# Fitting a minibinder to the helices of an IS110 transposase

A helical surface that mixes greasy and polar side chains poses an awkward chemical problem. Covering its leucines, valines and methionines releases ordered water, but also strips water from the neighboring serines, asparagines and glutamines, which then need new hydrogen-bonding partners. The site studied here was such a surface, on an IS110 family transposase from Paenibacillaceae.

The target sequence, possibly a single domain of the protein: MLLMPICWESCTTKKNLSPLKKRDVQLLNLRYLTRQYESLTKMCVQTKLQFQTVLDQVSPTYKGVFGDIYSNISLRFLNEFPTSNLVLQSDEKMLKSKFTELLSSRRGRSENWICVRVTRLLNAAKQNPFQQTMYSSHLVNLRVLISLILQYQEHLSRLEENIDALAEEMQEYDLIQSIPGIGPKIAATI

The starting binder, 65 residues folded into three helices: MDEDTRAAVDRAREHIAIMRRFLAELPEGGAEEVRAFVETTIRILQDYIDGTIDLDELFRRLERQ

Predicted structure:
């Protein structure tokens, strides 16, 4: 509904008034991007609240394993090992190998980081009061929510990159406008 | 249909209802990828509800997105 008519293009002339029209287009684009970011953020927050409710019913001790339970590795691991029984049926070496497989960071996680997480994971699984309770309804809740959160986070990251790039472009225009000898109102094209 | 399966189908219906409300509130334009993802997820869940796919296939399709 917020799509405006193409009045910017219809107002454009060959007189190179584009610097002011370019800034107006940039502001409109920034508004669209930030509105999408806000909308998707609200949905992601609601989905995370639902995930938290489901996690509390299935594996409340999981919250202590990762610093951020919504991290990519945390969600992907939980998607493959949704129950404490699956974790406890695995040995320490297998869990370390799984974490190594799931990590894709160029900066890498240290062996110590992995070992700490595997220790926390095994302890959390032993302390889970619901170790024998995983119904199909809980799996549907959990894994649908995981899929949604991962996708929303990826889209939010791309929106943030686009917003930052546009804001940087607009900031560079302001810096160039301050340089002596450059036509102040015409130099909006960066 | 046993009680476990009925409960899972009910949860899938609840997810669909929430996602349809979200689709109705999405801004027009600029959200096409998110809309397509959510609509595909709804379709997969509906196939599970209809009995066209089982639980394992549901999760397999969700992972492939």
């Amino acid at each position: 509904m917020l799509l405006m008519p193409i009045c910017w293009e219809s107002c454009t002339t060959k007189k190179n008034l584009s610097p002011l029209k370019k800034r107006d287009v940039q502001l409109l684009n920034l508004r669209y991007l930030t509105r999408q970011y806000e909308s998707l953020t609200k949905m992601c927050v609601q989905t995370k609240l639902q995930f938290q409710t489901v996690l509390d019913q299935v594996s409340p001790t999981y919250k202590g394993v990762f610093g951020d339970i919504y991290s990519n590795i945390s969600l992907r691991f939980l998607n493959e090992f949704p129950t404490s029984n699956l974790v406890l049926q695995s040995d320490e070496k297998m869990l370390k190998s799984k974490f190594t497989e799931l990590l894709s960071s160029r900066r890498g996680r240290s062996e110590n980081w992995i070992c700490v997480r595997v220790t926390r994971l095994l302890n959390a699984a032993k302390q889970n009061p619901f170790q024998q309770t995983m119904y199909s309804s809980h799996l549907v809740n959990l894994r649908v929510l995981i899929s949604l959160i991962l996708q929303y986070q990826e889209h939010l990251s791309r929106l943030e990159e686009n917003i930052d790039a546009l804001a940087e472009e607009m900031q560079e225009y302001d810096l160039i406008q301050s340089i002596p000898g450059i036509g102040p109102k015409i130099a909006a094209t960066i | 249909m046993d009680e476990d399966t009925r409960a899972a189908v009910d949860r899938a219906r609840e997810h669909i209802a929430i996602m349809r409300r979200f689709l109705a509130e999405l801004p027009e334009g600029g959200a096409e990828e998110v809309r397509a993802f959510v609509e595909t997820t709804i379709r997969i869940l509906q196939d599970y509800i209809d009995g066209t796919i089982d639980l394992d296939e549901l999760f397999r399709r969700l992972e492939r997105q």

No experimental measurements were used, so every structure and binding effect below is a computational prediction. A script chose the replacements, and each candidate was built from and compared with the incumbent, the best design up to that point.

## Helix 1 and the target's polar patch

The first candidate carried R11Q in binder helix 1, where arginine had rested against the target's S137 and N141. The model suggested that it severely hindered recognition, and the starting design remained the incumbent. No reliable pose emerged, so there were no new contacts from which to read a cause.

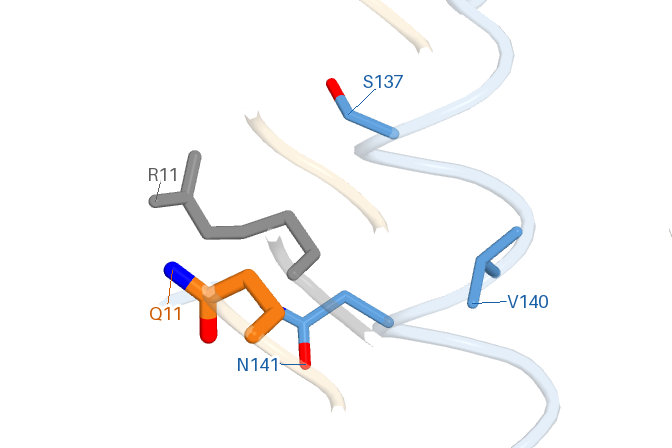
R11Q beside target S137, V140 and N141, with the old side chain in gray, the new one in orange and target residues in blue. The close-ups each come from a single predicted structure, whose polar contacts are dashed; the text goes by what most predictions agree on, which may be fewer bonds.

D4R reversed the charge near the start of the helix. The aspartate had touched the target's Y135 and S136, hydrogen bonding to both the backbone and side chain of the serine. The variant showed reduced predicted binding and was dropped. R4 still lay against S136 but made no hydrogen bond, probably because arginine is a donor and could not take over the carboxylate's role as acceptor.

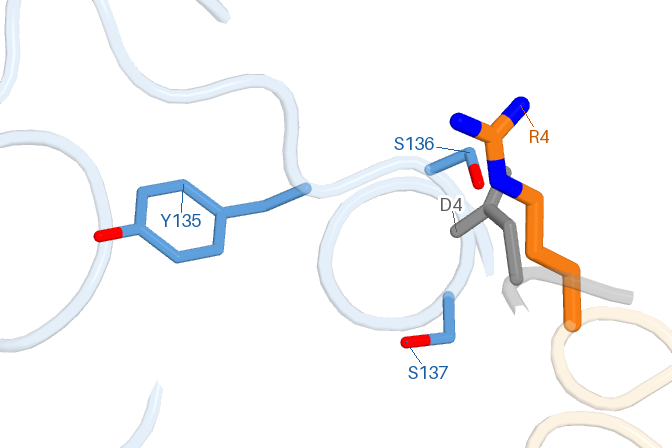
D4R with target Y135, S136 and S137.

One turn along, A8H enlarged an alanine that had sat against the target's S136 and S137. Predicted affinity was compromised, and the incumbent stayed. H8 met target V140 instead, while binder D4 lost its packing against S136. The ring may have been too bulky for so close an approach.

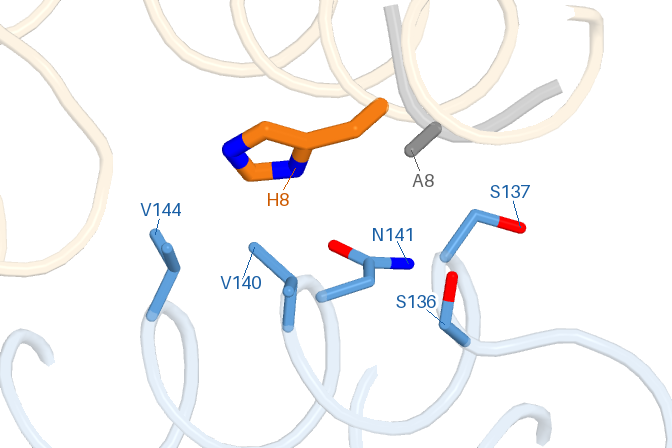
A8H with target S136, S137, V140, N141 and V144.

H15Q replaced a histidine that had hydrogen bonded to target N141 and nestled against N141, V144 and L145. When it was modeled, the complex was strongly destabilized, and the candidate was discarded. Q15 retained only the V144 contact, and binder D4 also lost a hydrogen bond to target S136. Glutamine has suitable polar groups, but apparently did not place them where N141 could use them.

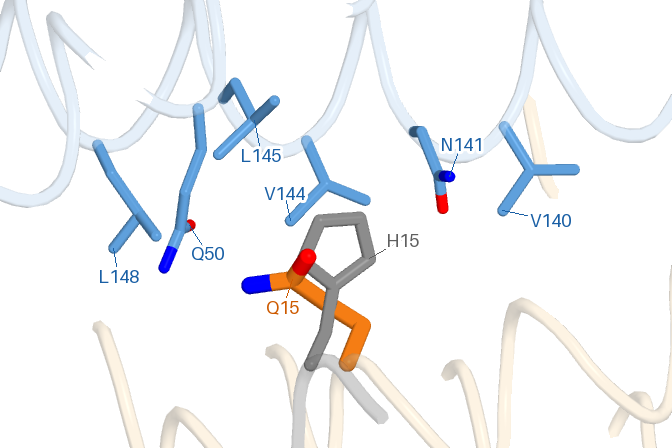
H15Q with target Q50, V140, N141, V144, L145 and L148.

The next candidate changed the same histidine with H15N and added A31L in the loop after helix 1, where the alanine backbone had hydrogen bonded to target Q36. The pair was predicted to be favorable and became the incumbent. N15 preserved the bond to N141, while L31 traded its backbone bond for packing against Q36. Elsewhere, the backbone of binder G30 bonded to target Y32, and binder V34 and F37 reached target Y152 and S147, respectively. The shorter amide plausibly suited N141 better than glutamine had, but neither replacement could be credited alone.

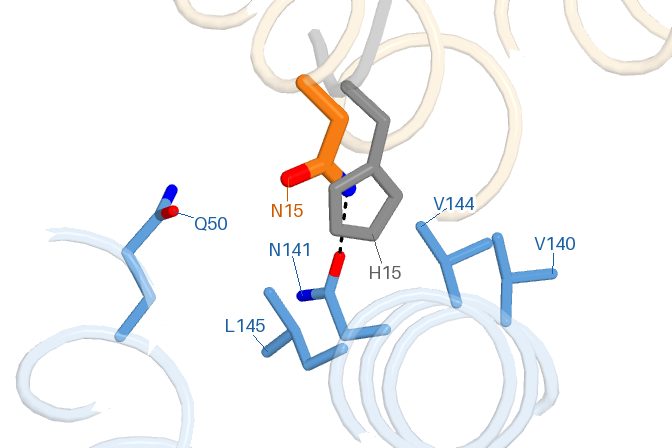
H15N with target Q50, V140, N141, V144 and L145.

D4A removed the carboxylate that still gripped target S136. Swapping in alanine was expected to leave a much weaker binder, so D4 was retained. A4 had no consistent contact with the target, and distant binder L26 came away from target M43. Together with D4R, this suggested that the aspartate's hydrogen bonds helped to position the whole binder.

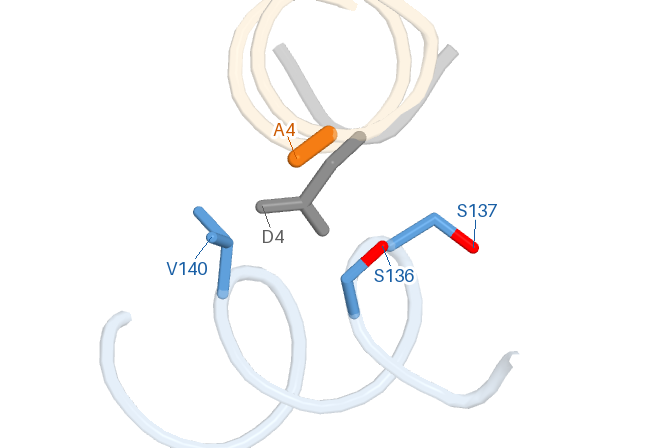
D4A with target S136, S137 and V140, the old binder laid onto the new pose.

## Helix 2 and the target's Q151 and Y152

At the start of binder helix 2, E33P replaced a glutamate that lay against target H155 and formed a salt bridge with R158. The model suggested essentially no effect on recognition, and the incumbent was kept. P33 held the H155 contact without the salt bridge. Exposed ion pairs often contribute little in water, and a helix's first turn can accommodate proline, which may explain the tolerance.

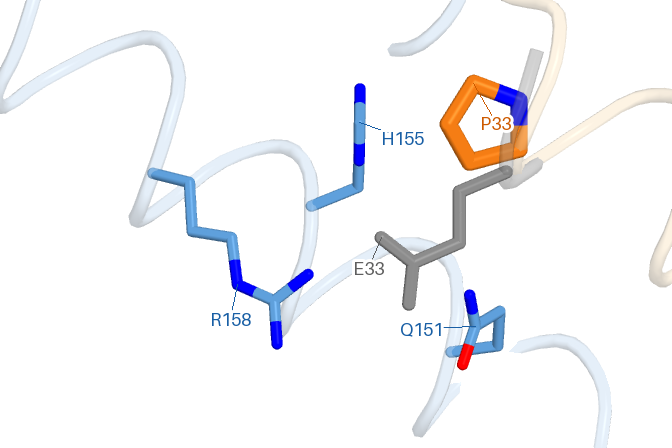
E33P with target Q151, H155 and R158.

F37W enlarged an aromatic ring seated on the target's S147, L148 and Q151. This variant showed sharply reduced binding in the prediction and was set aside. W37 kept those neighbors and even added a hydrogen bond to Q151, so the contacts did not explain the loss. The larger ring may have fitted poorly; an extra hydrogen bond was evidently no guarantee of improvement.

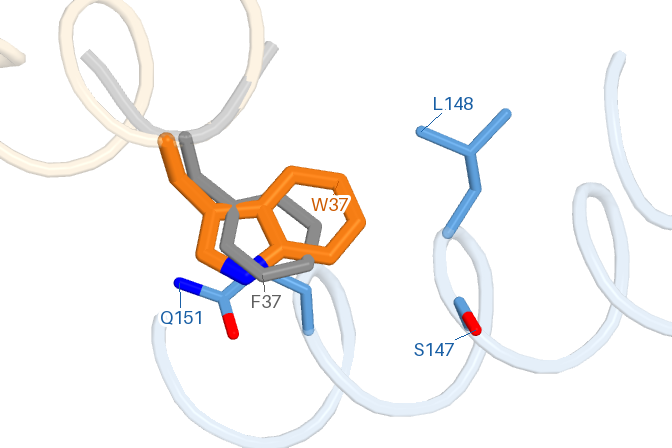
F37W with target S147, L148 and Q151.

V38L lengthened a valine that only grazed target Y152. Predicted affinity improved, and this candidate became the incumbent. L38 lightly brushed both L148 and Y152 on the target. Binder F22 gained contact with Y152, whereas binder V34 lost it and E33 stopped packing against target H155. With so little direct contact, leucine may have acted by adjusting the packing between binder helices, or through its greater helix propensity.

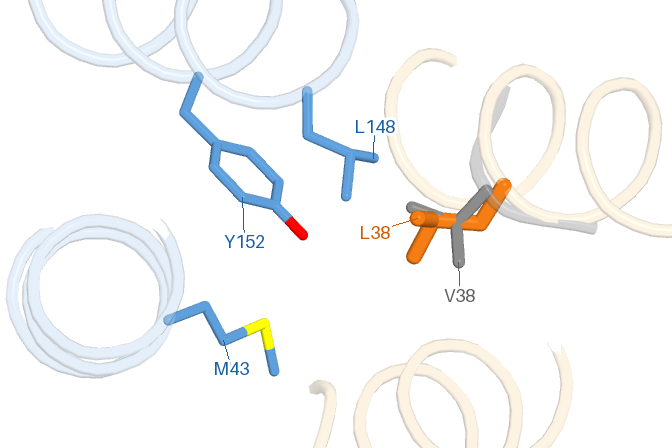
V38L with target M43, L148 and Y152.

## The loop and helix 3

P27E and L62Y were tested together. The loop proline had leaned on target Q36 and S39, and the helix 3 leucine on target R143. Modeling the pair left the complex greatly destabilized, and neither was adopted. E27 formed a salt bridge with target R35 and Y62 shifted to V144, while binder D4 and A8 picked up target Y135 and S137, respectively. Lost loop rigidity or an oversized tyrosine could have been responsible, but the two were never separated.

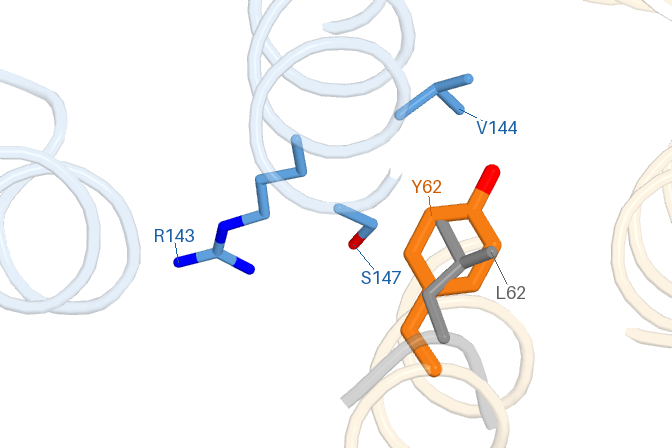
L62Y with target R143, V144 and S147.

L26M altered the loop leucine that covered target M43. The predicted effect was negligible, and leucine stayed. M26 covered the same methionine, binder R21 gained a hydrogen bond to target Q46, and binder V34 regained target Y152. The two similarly sized hydrophobic side chains seemed interchangeable here.

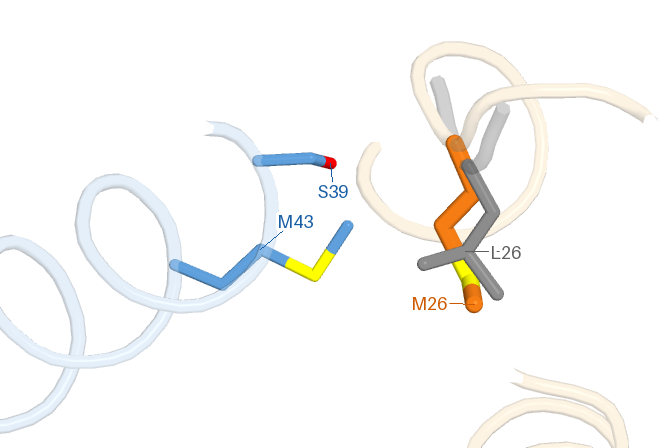
L26M with target S39 and M43.

## Around the target's M43, L148 and Y152

F22H, late in helix 1, replaced a phenylalanine lying against the target's M43, Q46 and Y152. Swapping in histidine was predicted to give a stronger binder, which became the incumbent. H22 still packed against M43 and Y152, and now hydrogen bonded to Q46 and Y152. The backbone of binder E25 also bonded to target S39, while binder E33 and V34 contacted target H155 and Y152, respectively. Imidazole probably suited this mixed patch by providing both a flat face and polar edges.

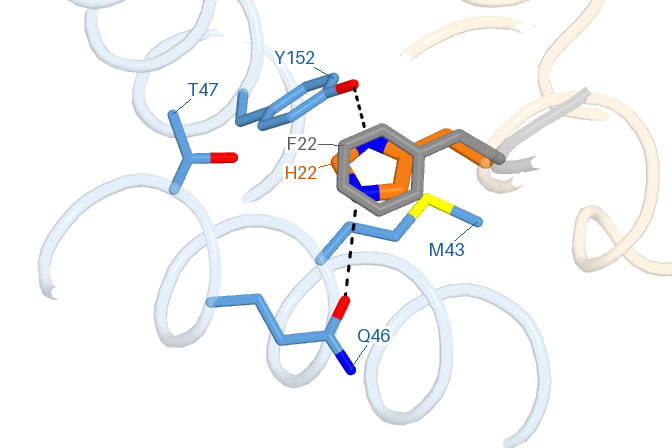
F22H with target M43, Q46, T47 and Y152.

M19Y put a ring in place of the methionine resting on target L148. The model suggested that this hindered recognition, so M19 was kept. Y19 touched both V144 and L148, but binder E25, L38 and L62 lost their respective contacts with target S39, Y152 and R143. A rigid, bulky side chain near the center may have pried other parts of the interface apart.

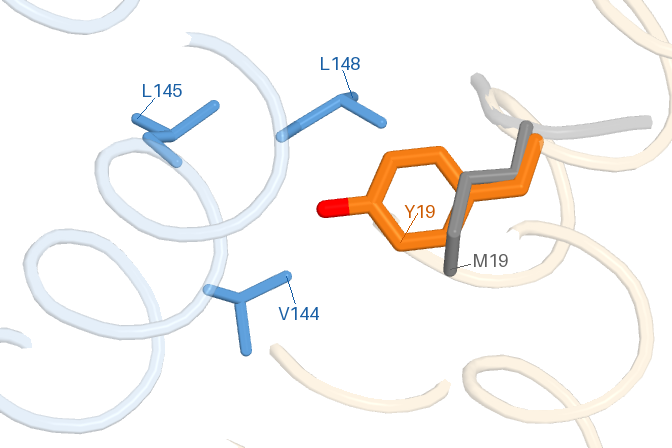
M19Y with target V144, L145 and L148.

Next door, I18M replaced an isoleucine that scarcely reached target Q50. The variant showed about the same computed binding and was not carried forward. M18 skimmed Q50, L145 and L148, contacts presumably too slight to matter.

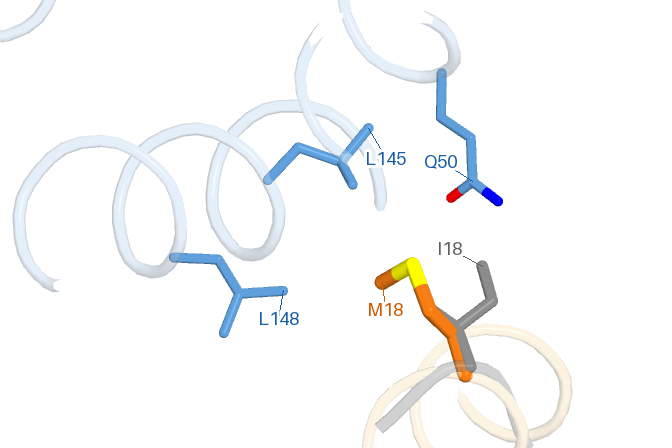
I18M with target Q50, L145 and L148.

F37M revisited the helix 2 phenylalanine on target S147, L148 and Q151. Predicted affinity was essentially unaltered, and the incumbent stood. M37 exchanged S147 for Y152, as binder V34 and L38 lost that tyrosine and E25 lost its bond to target S39. Taken with F37W, this implied that the position needed a hydrophobic group of moderate size, aromatic or otherwise.

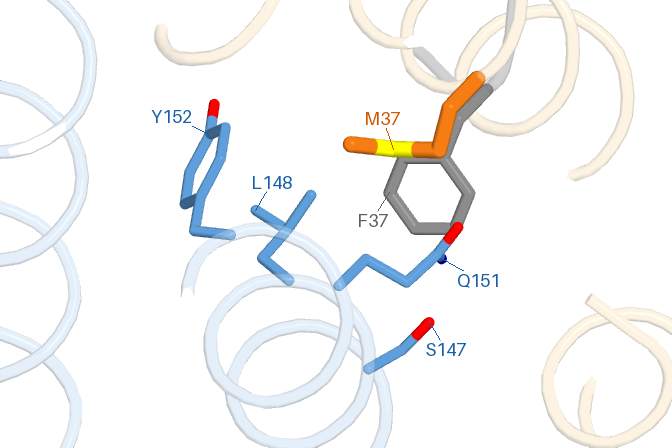
F37M with target S147, L148, Q151 and Y152.

D4M and H22W together changed the residue bonded to target S136 and the one bonded to target Q46 and Y152. The modeled complex was heavily destabilized, and both were discarded. M4 hardly touched Y135 and S136. W22 kept its packing and the Q46 bond but lost the Y152 bond, and the same E25, V34 and L38 contacts disappeared as with F37M. Given D4A, losing the aspartate could have sufficed, leaving tryptophan's share unknown.

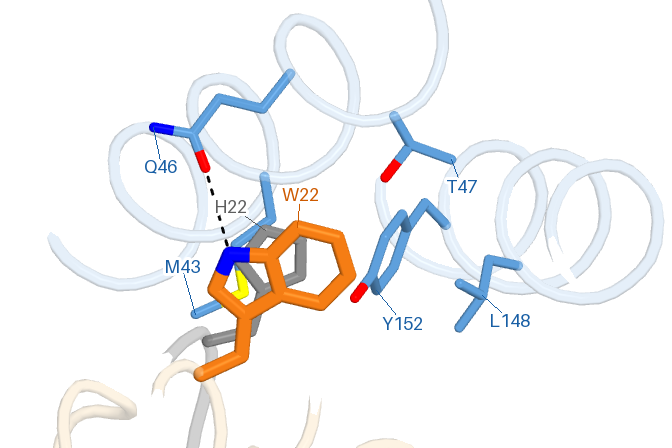
H22W with target M43, Q46, T47, L148 and Y152.

## The two ends of helix 1

E25L and L26H changed the junction with the loop, where the E25 backbone had bonded to target S39 and L26 had covered target M43. The pair had no appreciable predicted effect and was not adopted. L25 took over M43, while H26 lay against target R35, Q36 and S39 and hydrogen bonded to the serine. Binder E28 gained a salt bridge to R35 and L31 a backbone bond to Q36, but binder P27 and G30 lost their contacts. The loop seemingly found an equivalent arrangement.

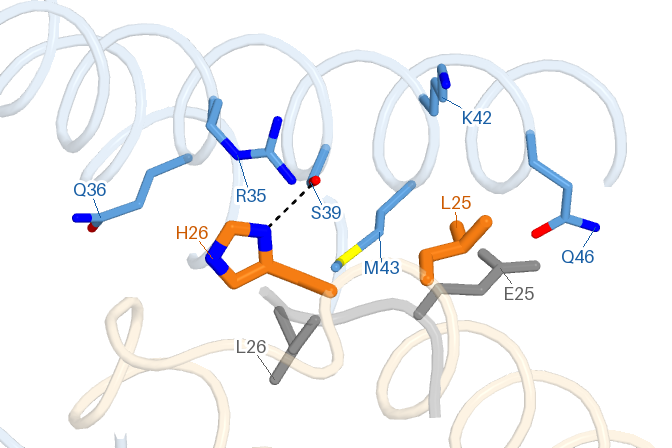
E25L and L26H with target R35, Q36, S39, K42, M43 and Q46.

R11Q was then tried in the current incumbent, whose arginine still rested on target S137 and N141. This time, swapping in glutamine was expected to leave an about equally good binder, and R11 stayed. Q11 touched S137, V140 and N141 and hydrogen bonded to N141, while binder L38 and L55 lost target Y152 and S136, respectively. The intervening replacements may have secured the pose enough to tolerate a change that the starting design could not.

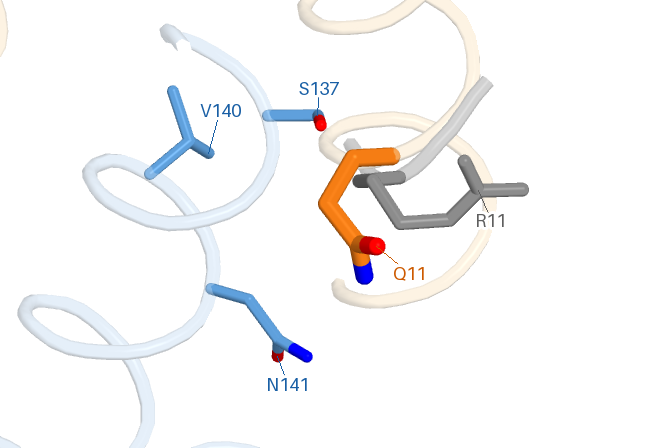
R11Q with target S137, V140 and N141.

## What the target asks of a binder

The best design overall carried H15N, F22H, A31L and V38L. It was predicted to bind far better than the starting design, with a confidently modeled interface.

Its sequence: MDEDTRAAVDRARENIAIMRRHLAELPEGGLEEVRAFLETTIRILQDYIDGTIDLDELFRRLERQ

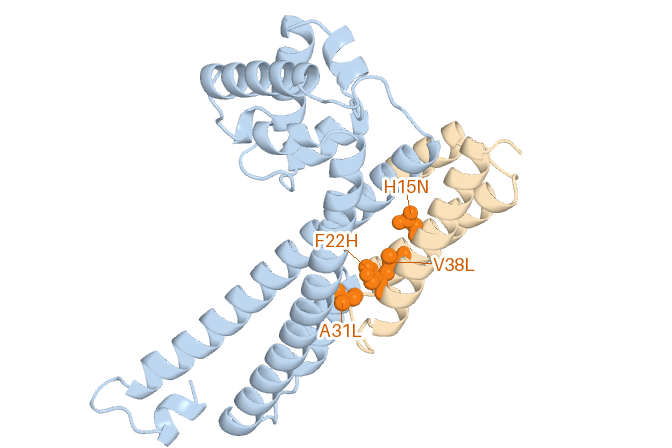
The final complex, with the target in pale blue, the binder in pale orange and side chains that differ from the start as orange spheres.

The predictions favored precisely placed polar groups along binder helix 1: aspartate at 4 for target S136, a partner such as asparagine at 15 for target N141, and histidine at 22 for target Q46 and Y152. Around these, they favored small alanine at 8, methionine at 19 and phenylalanine or methionine at 37 over target L148, and leucine at 38 beside target Y152. Leucine at 31 was supported only in combination with N15, and binder F59 covered target L139, V140 and R143 but was never varied.

Binder positions 18, 25, 26 and 33 accepted the alternatives tried, while position 11 depended on the surrounding design. The predictions argued against removing D4, placing glutamine at 15, or introducing larger rings at 8, 19 and 37, even where the bigger side chain made additional contacts.